Mutating a minibinder against the putative HAD-hydrolase yfnB

The target is the putative HAD-hydrolase yfnB from Bacillota.

Target sequence: MITTILWDVDATLLDFLAAEKAAIKKLFQEFDLGECTDEMIRRYSKINRSYWEQLECGELTKPEVLVGRFREFFETEGICSDVAEAFNERYQLCLGDTIVFRDDSYKIVKYLRGKVKQYVVSNGTVVAQEKKLRLSGLGELMDGIFLSEALGVEKPNVEFFERMFETIGPVEKDQVLIVGDSLTSDIRGGNNAGIKTCWYNPDHKERYADVKIDYEIADLHEIYDIIGTGEWE

Starting binder sequence: SSHKPPVRYLLNRARELLEEAEKIGSPKLEGVIEALRKAISILEEILAKEEATIEDMLTLNHIAIQLLKYNPKVMEEIAKQ

Here is the predicted structure of the unmutated complex.
């Protein structure tokens, strides 16, 4: 029986791509960088994914990811990359301005409140994630929030989860479920920590990593079937 | 030094919340105000360090959670009790 859910935020509870697109387009205007097309955003998203994957493998630090992705993007697009650091600082603040819930996730988290313990587990920055969680209202519904920037270690590293468990106290690991969209961060992290894993896969992507997936869902409401709360009144 | 941007961010958030609590002015918020002042003092100490320890970063995480729980809506509810 699952008594504890660990929620990823970006691309799981909230539509990250919508927030990413809105923030970058706004900042191209603020920095006077010219037209920002949807094709440019897609190229940025690919670069960003590559940088975060390098962090997950221990090849880059978070500061290197945060600024380096914009340096590479600007250089690739023929834009002066001198503004990359300032752009990232503004980007962290802008990501929280666009709140779009996946699968009505606010109502799901609110319904589960008091039925299971719920924690946020995120590799995002304190600045971006505090703002997202505050303005979405999700933060006040959580029993706790664990951000890698504050913990000093990232998913999928087992130390992330060890530090989290030290904070929340003893829990039976077979009663803990991590829910996230990333096989290389959330699911591998859950494997490393010895907890149950739920891959949120609304786009029906093929399995792209060698990990143990206990549950695969395409809609967050399916969590009710996994933990049995649909029968609770 | 890499700890300083998130510490500054949370310090600013804590100061904003303290101002909101003081603006409400309810004696029922004395515990919240004291907690916010303590959080500010701790964040200032961490900000002054050249290097943050693991324990400092765990404390930063606890303060982030605390600040999310003391949003203005919750403070207004406490004041009405």
């Amino acid at each position: 029986m699952i008594t504890t859910i660990l929620w990823d935020v970006d691309a799981t509870l909230l539509d990250f791509l919508a927030a990413e697109k809105a923030a970058i387009k706004k900042l191209f205007q603020e920095f006077d960088l010219g037209e920002c097309t949807d094709e440019m955003i897609r190229r940025y998203s690919k670069i960003n994914r590559s940088y975060w994957e390098q962090l997950e493998c221990g090849e880059l630090t978070k500061p290197e990811v945060l600024v380096g992705r914009f340096r590479e993007f600007f250089e690739t697009e023929g834009i002066c990359s001198d503004v990359a650091e300032a752009f990232n600082e503004r980007y962290q603040l802008c990501l929280g301005d666009t709140i779009v819930f996946r699968d009505d996730s606010y109502k799901i988290v609110k319904y589960l409140r008091g039925k299971v313990k719920q924690y946020v587990v995120s590799n995002g920055t304190v600045v971006a994630q505090e703002k997202k969680l505050r303005l979405s209202g999700l933060g006040e519904l959580m029993d706790g929030i664990f951000l890698s920037e504050a913990l000093g270690v990232e998913k999928p590293n087992v130390e992330f989860f060890e530090r989290m468990f030290e904070t929340i106290g003893p829990v039976e690991k077979d009663q803990v479920l991590i829910v996230g969209d990333s096989l290389t961060s959330d699911i591998r992290g859950g494997n490393n920590a010895g907890i149950k894993t739920c891959w949120y896969n609304p786009d029906h992507k093929e399995r792209y990593a060698d990990v143990k997936i206990d549950y695969e869902i395409a809609d967050l409401h399916e969590i009710y079937d996994i933990i049995g709360t649909g029968e609770w009144e | 030094s890499s700890h300083k941007p998130p510490v500054r961010y949370l310090l600013n958030r804590a100061r904003e919340l303290l101002e909101e609590a003081e603006k409400i002015g309810s004696p029922k918020l004395e515990g919240v105000i004291e907690a916010l002042r303590k959080a500010i003092s701790i964040l200032e100490e961490i900000l002054a360090k050249e290097e943050a320890t693991i324990e400092d970063m765990l404390t930063l995480n606890h303060i982030a959670i605390q600040l999310l729980k003391y949003n203005p809506k919750v403070m207004e509810e406490i004041a009405k009790q």

All structures and binding effects here are computed rather than measured, and they may be mistaken.

Problem: The starting binder is our template, the design to beat. Is its mutation Y9E predicted to be affinity-enhancing, affinity-reducing or affinity-neutral?

Solution: Strongly affinity-reducing, by prediction. On binder helix 1, Y9 rests against target V127 and E130 and hydrogen-bonds to E130 and R134. With glutamate, no reliable binding pose emerges, probably because the ring is gone and a negative charge faces E130.

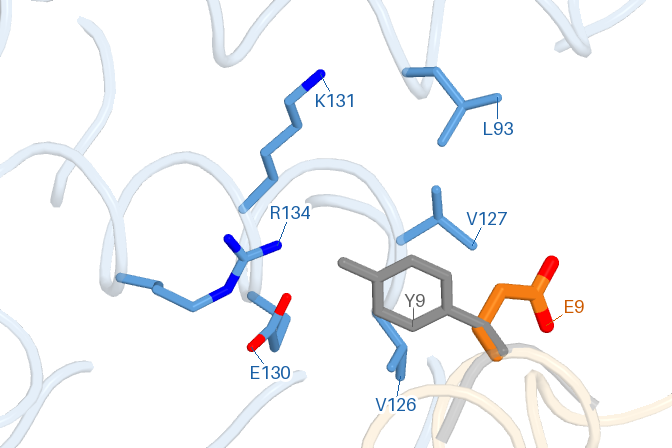
Y9E is overlaid on the template's pose near target V127, E130 and R134, with the old side chain gray, the new one orange and target residues blue. Here and below, any dashes link polar atoms that lie close in one sampled model; the text follows the consensus of the predictions, so the two can differ.

Problem: Where does the P6Y variant land relative to the template?

Solution: Far below it in predicted binding. P6, on helix 1, fits against target V126 and E149, whereas the tyrosine variant cannot be placed with confidence. The site may lack room for a large ring.

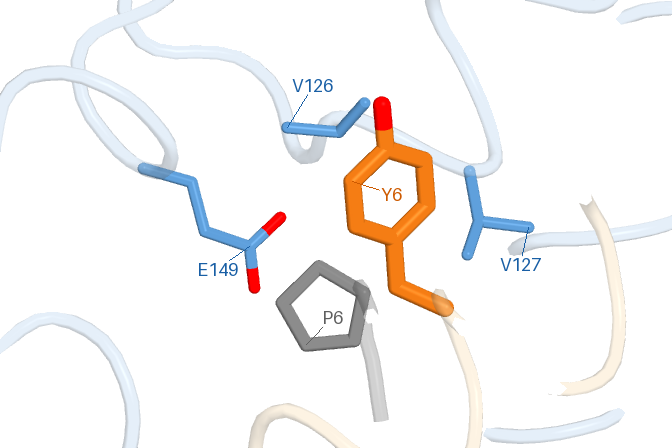
P6Y is shown beside target V126, V127 and E149.

Problem: Should L10K be avoided?

Solution: Yes, predicted binding drops sharply. L10, on helix 1, touches target V126, and lysine leaves the binder's position uncertain. A charge is presumably costly against this nonpolar neighbour.

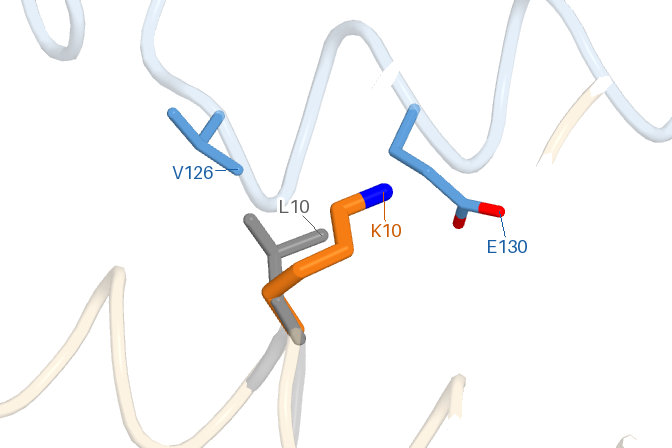
L10K is overlaid on the template's pose near target V126 and E130.

Problem: In short, what is the expected effect of L10M on binding?

Solution: Essentially none is expected. Methionine preserves leucine's contact with target V126 and also reaches E130. Either hydrophobic side chain seems to serve, and the template keeps L10.

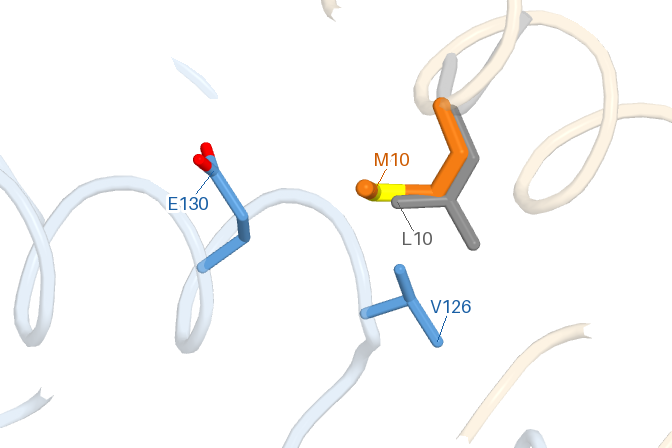
L10M is shown with target V126 and E130.

Problem: In which direction does L68M shift predicted affinity?

Solution: Neither; affinity is likely unchanged. L68, on binder helix 3, lies against target E130, R134 and I145. Methionine trades the R134 contact for L133 and G139, apparently filling the space about equally well. Leucine stays.

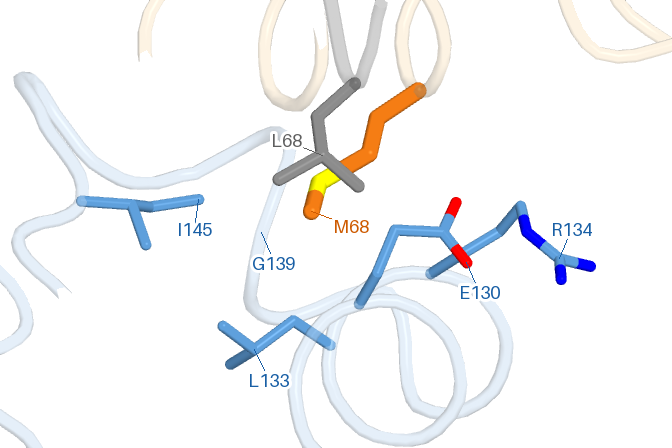
L68M is shown among target E130, L133, R134, G139 and I145.

Problem: What's the binding verdict on N61F?

Solution: Unfavorable: much weaker predicted binding. N61, on helix 3, hydrogen-bonds to the backbone of target strand residues I145 and L147 and touches F146 and A150. Phenylalanine is bulkier and cannot make those bonds, which may be why no convincing complex forms.

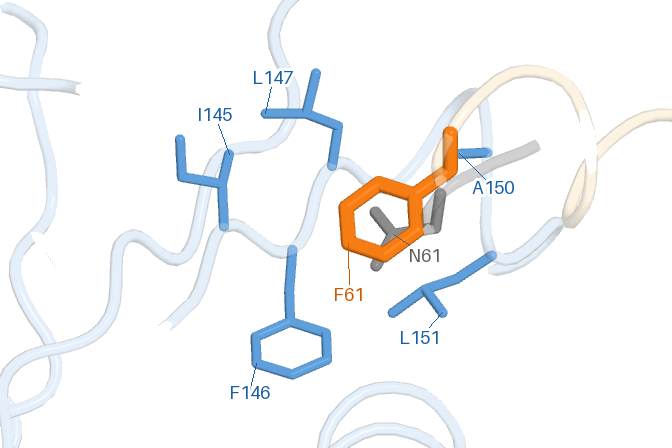
N61F is shown beside target I145, F146, L147 and A150.

Problem: Categorise M57L: does it enhance affinity, reduce it or leave it alone?

Solution: It is predicted to be neutral, so M57 stays. Both residues meet target A150 from helix 3, suggesting that a similarly sized hydrophobic group will do. Binder L68 loses touch with target I145 at no evident cost.

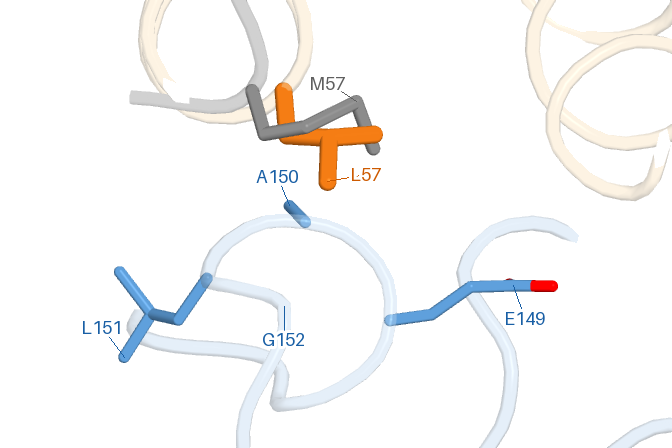
M57L is shown near target A150 and L151.

Problem: Where does K69I land against the template?

Solution: Below it in predicted binding. K69, on helix 3, donates a hydrogen bond to the backbone of target M142, while isoleucine finds no lasting contact. The cost could come from the lost bond or from leaving a branched, greasy group without a partner.

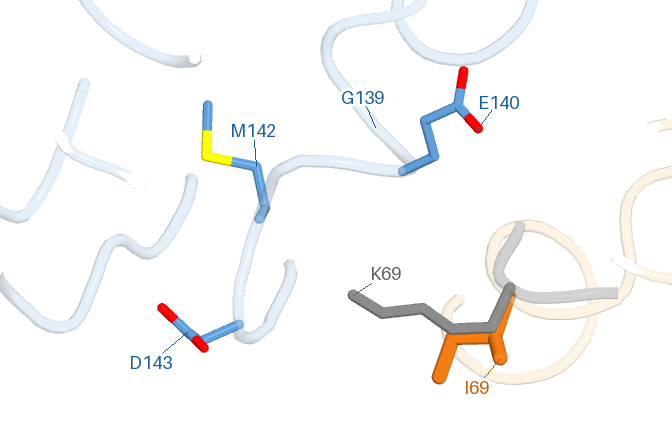
K69I is shown near target E140, M142 and D143.

Problem: Should the combination of R13Y, A64I and K69A be avoided?

Solution: No, it boosts predicted binding and becomes the template. On helix 1, Y13 still touches target R134, but gives up arginine's salt bridge to E130 along with its like-charge approach to R134. On helix 3, I64 reaches target V126 and I145, where alanine had no steady contact, and A69 loses the bond to target M142. Elsewhere, binder L68 gains target G139, and binder N61 loses its bond to target I145. The new hydrophobic packing is a plausible benefit, but this round cannot assign credit to any one mutation.

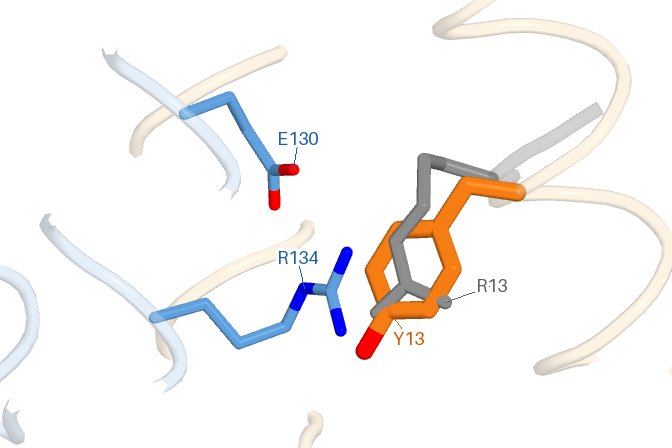
R13Y is shown with target E130 and R134.

Problem: Briefly, what should we expect N71D to do to binding?

Solution: It is expected to diminish binding. N71, in a binder loop, only grazes target E140. Aspartate puts a negative charge close to that glutamate, so repulsion is the likely cause.

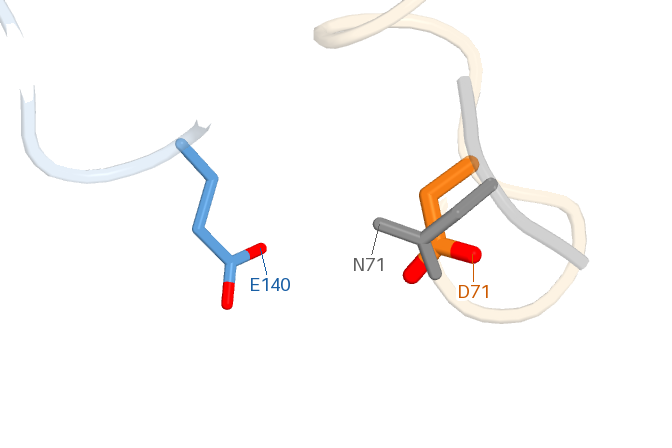
N71D is shown beside target E140.

Problem: Predict the direction in which L68G moves affinity.

Solution: Downward; affinity likely drops a long way. In this template L68 nestles against target R134 and G139, and glycine holds neither contact. Removing the side chain probably leaves a gap, and glycine may also loosen the helix.

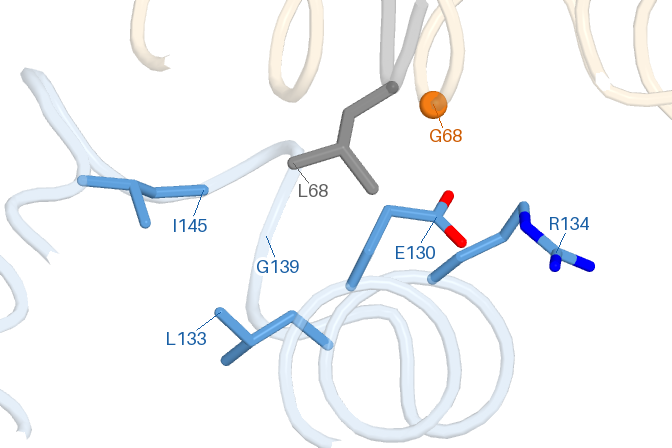
L68G is shown among target L133, R134, G139 and I145.

Problem: What's the verdict on M57Y?

Solution: Unfavorable: far weaker modelled binding. Tyrosine keeps target A150 and adds L151 and G152, but contacts shift elsewhere. Binder Y13 and L68 gain some, while binder Y9 loses its contact with target L93 and its bond to R134, and binder I65 loses target I145. The bulky ring may push the binder into a poorer fit overall.

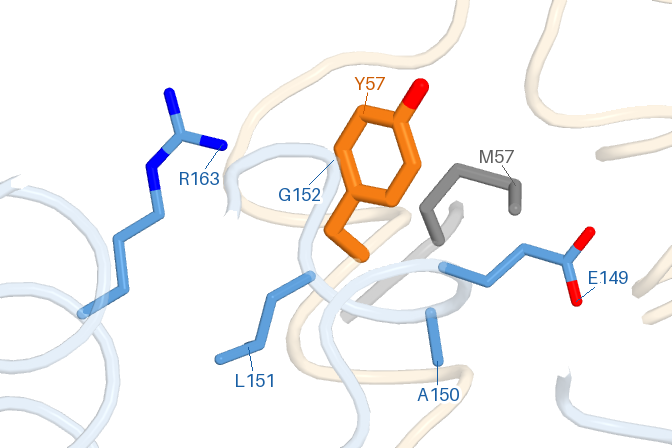
M57Y is shown near target A150, L151 and G152.

Problem: How would you categorise Y9G: enhancing, reducing or neutral?

Solution: Predicted affinity is severely reduced, and no dependable pose remains. Glycine removes the ring that lies against target L93, V127 and E130, together with the hydrogen bonds to E130 and R134. Since no charge is introduced this time, losing the tyrosine appears damaging in itself.

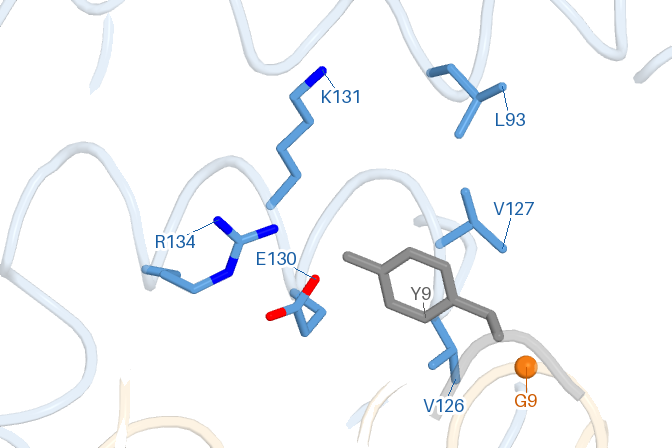
Y9G is shown with target L93, V127, E130 and R134.

Problem: Where does P6K stand relative to the template?

Solution: Below it in computed affinity. Lysine retains proline's contacts with target V126 and E149 and even forms a salt bridge to E149, but binder I64 parts from target I145. Accommodating a long, flexible side chain may cost more than the bridge returns.

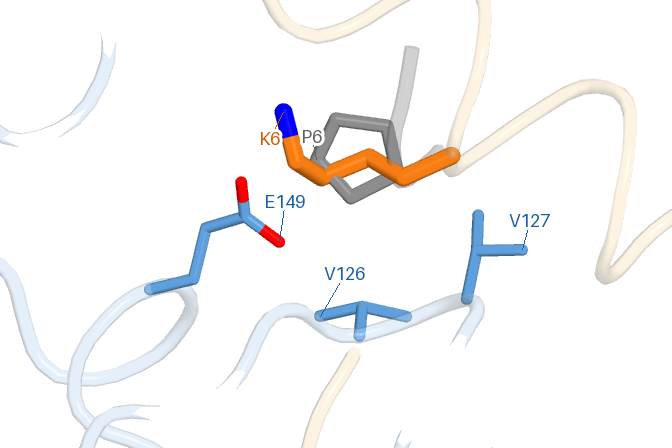
P6K is shown beside target V126, V127 and E149.

Problem: Is P6A a mutation to avoid?

Solution: Not necessarily; it is predicted to be neutral, and P6 stays. Alanine keeps target V126 but lets go of E149. Binder I64 again loses target I145, so that loss alone hardly explains the lysine result. Small size at position 6 better accounts for all the variants.

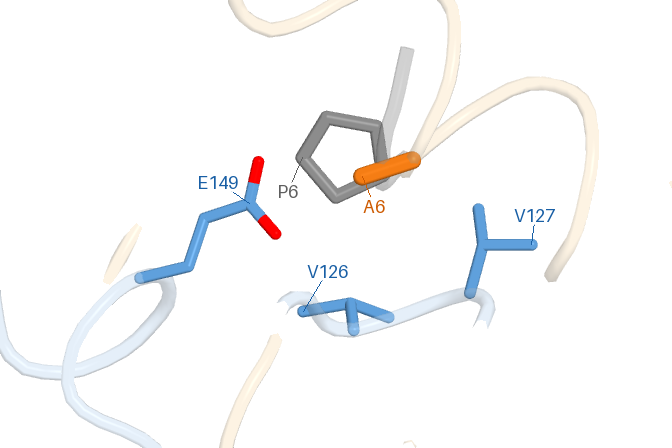
P6A is shown beside target V126, V127 and E149.

Problem: A short answer, please: what is the expected effect of Y13R?

Solution: It is expected to enhance binding, and it joins the template. Tyrosine touches only target R134, while arginine also lies along E130 and restores the salt bridge to it. That attraction seems to outweigh the nearby positive charge of R134. The earlier combined gain therefore probably came from A64I, K69A or both.

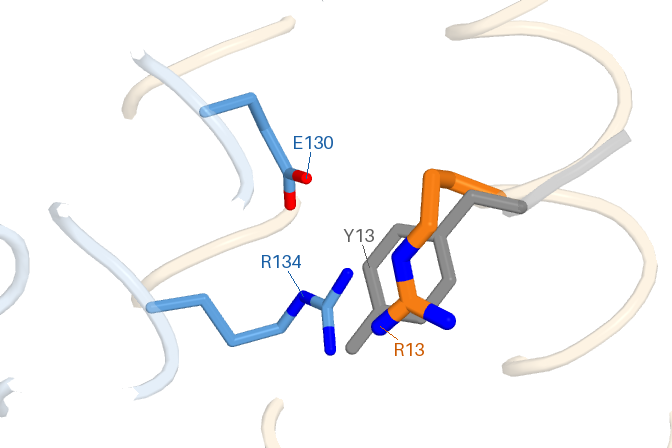
Y13R is shown with target E130 and R134.

Problem: Which way does Y9V shift affinity?

Solution: Downward; predicted affinity falls steeply. Valine still touches target V127, but loses the packing against E130 and the hydrogen bonds to E130 and R134. Binder R13 also stops packing against target E130. Hydrophobicity alone apparently cannot replace tyrosine's reach and hydroxyl group.

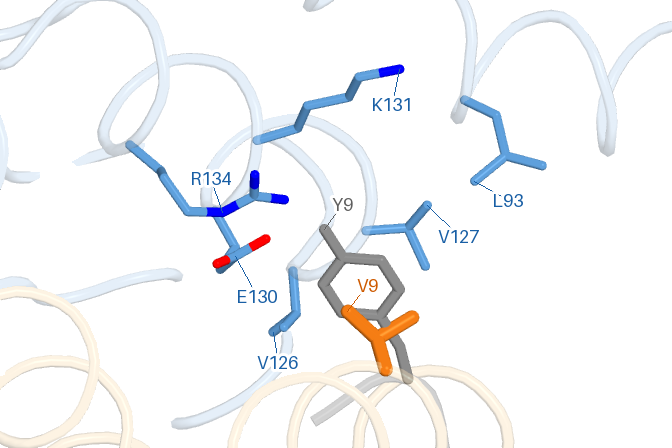
Y9V is shown with target V127, E130 and R134.

Problem: What's the binding verdict on I65F?

Solution: Favorable: stronger predicted binding, so it is carried forward. On helix 3, isoleucine contacts target G144 and I145, whereas phenylalanine covers D143 and G144. Binder N61 also regains a hydrogen bond to the backbone of target L147. A flat ring plausibly suits the backbone that a glycine leaves exposed.

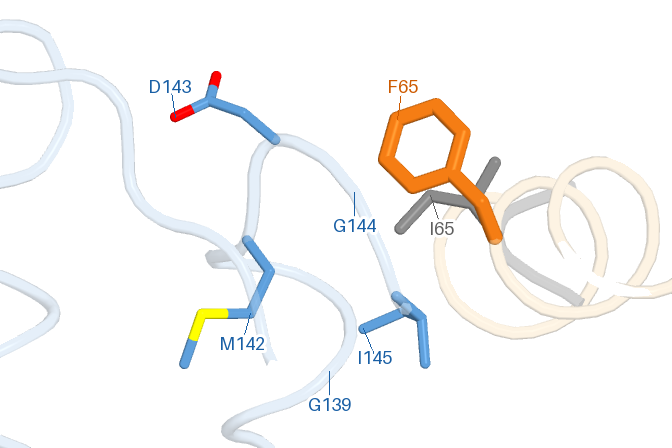
I65F is shown against target D143, G144 and I145.

The best design carries A64I, I65F and K69A, and is predicted to bind far better than the start, with a confidently modelled interface.

Final sequence: SSHKPPVRYLLNRARELLEEAEKIGSPKLEGVIEALRKAISILEEILAKEEATIEDMLTLNHIIFQLLAYNPKVMEEIAKQ

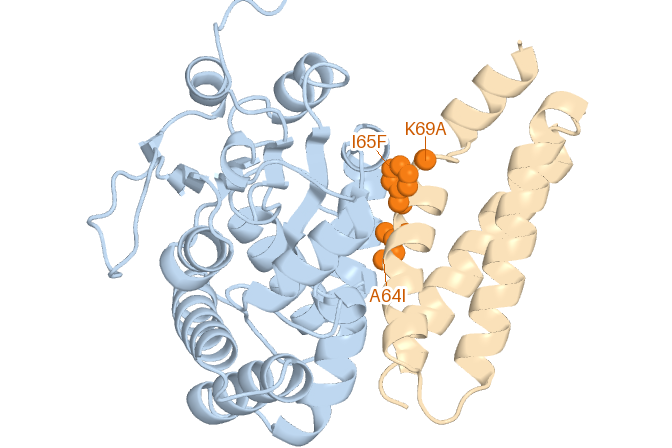
The final complex is shown with the target pale blue, the binder pale orange and the side chains changed by A64I, I65F and K69A as orange spheres.

So what does this target want? On binder helix 1, the predictions favor tyrosine at 9, to pack against target V127 and hydrogen-bond to E130 and R134, and arginine at 13, to pair with E130. Beside target V126, they favor a small residue at binder position 6, proline or alanine, and leucine or methionine at 10.

On binder helix 3, they favor asparagine at 61 to bond with the target's strand backbone, phenylalanine at 65 over target G144, and leucine or methionine at binder positions 57 and 68. Isoleucine at 64, spanning target V126 and I145, and alanine at binder position 69 are favored together, though their separate effects are unknown.

The predictions argue against bulky rings at binder positions 6, 57 and 61, lysine at 6 or 10, isoleucine at 69, and a negative charge at 71 beside target E140. They also strongly disfavor replacing binder Y9 with a smaller residue or stripping the side chain from binder L68.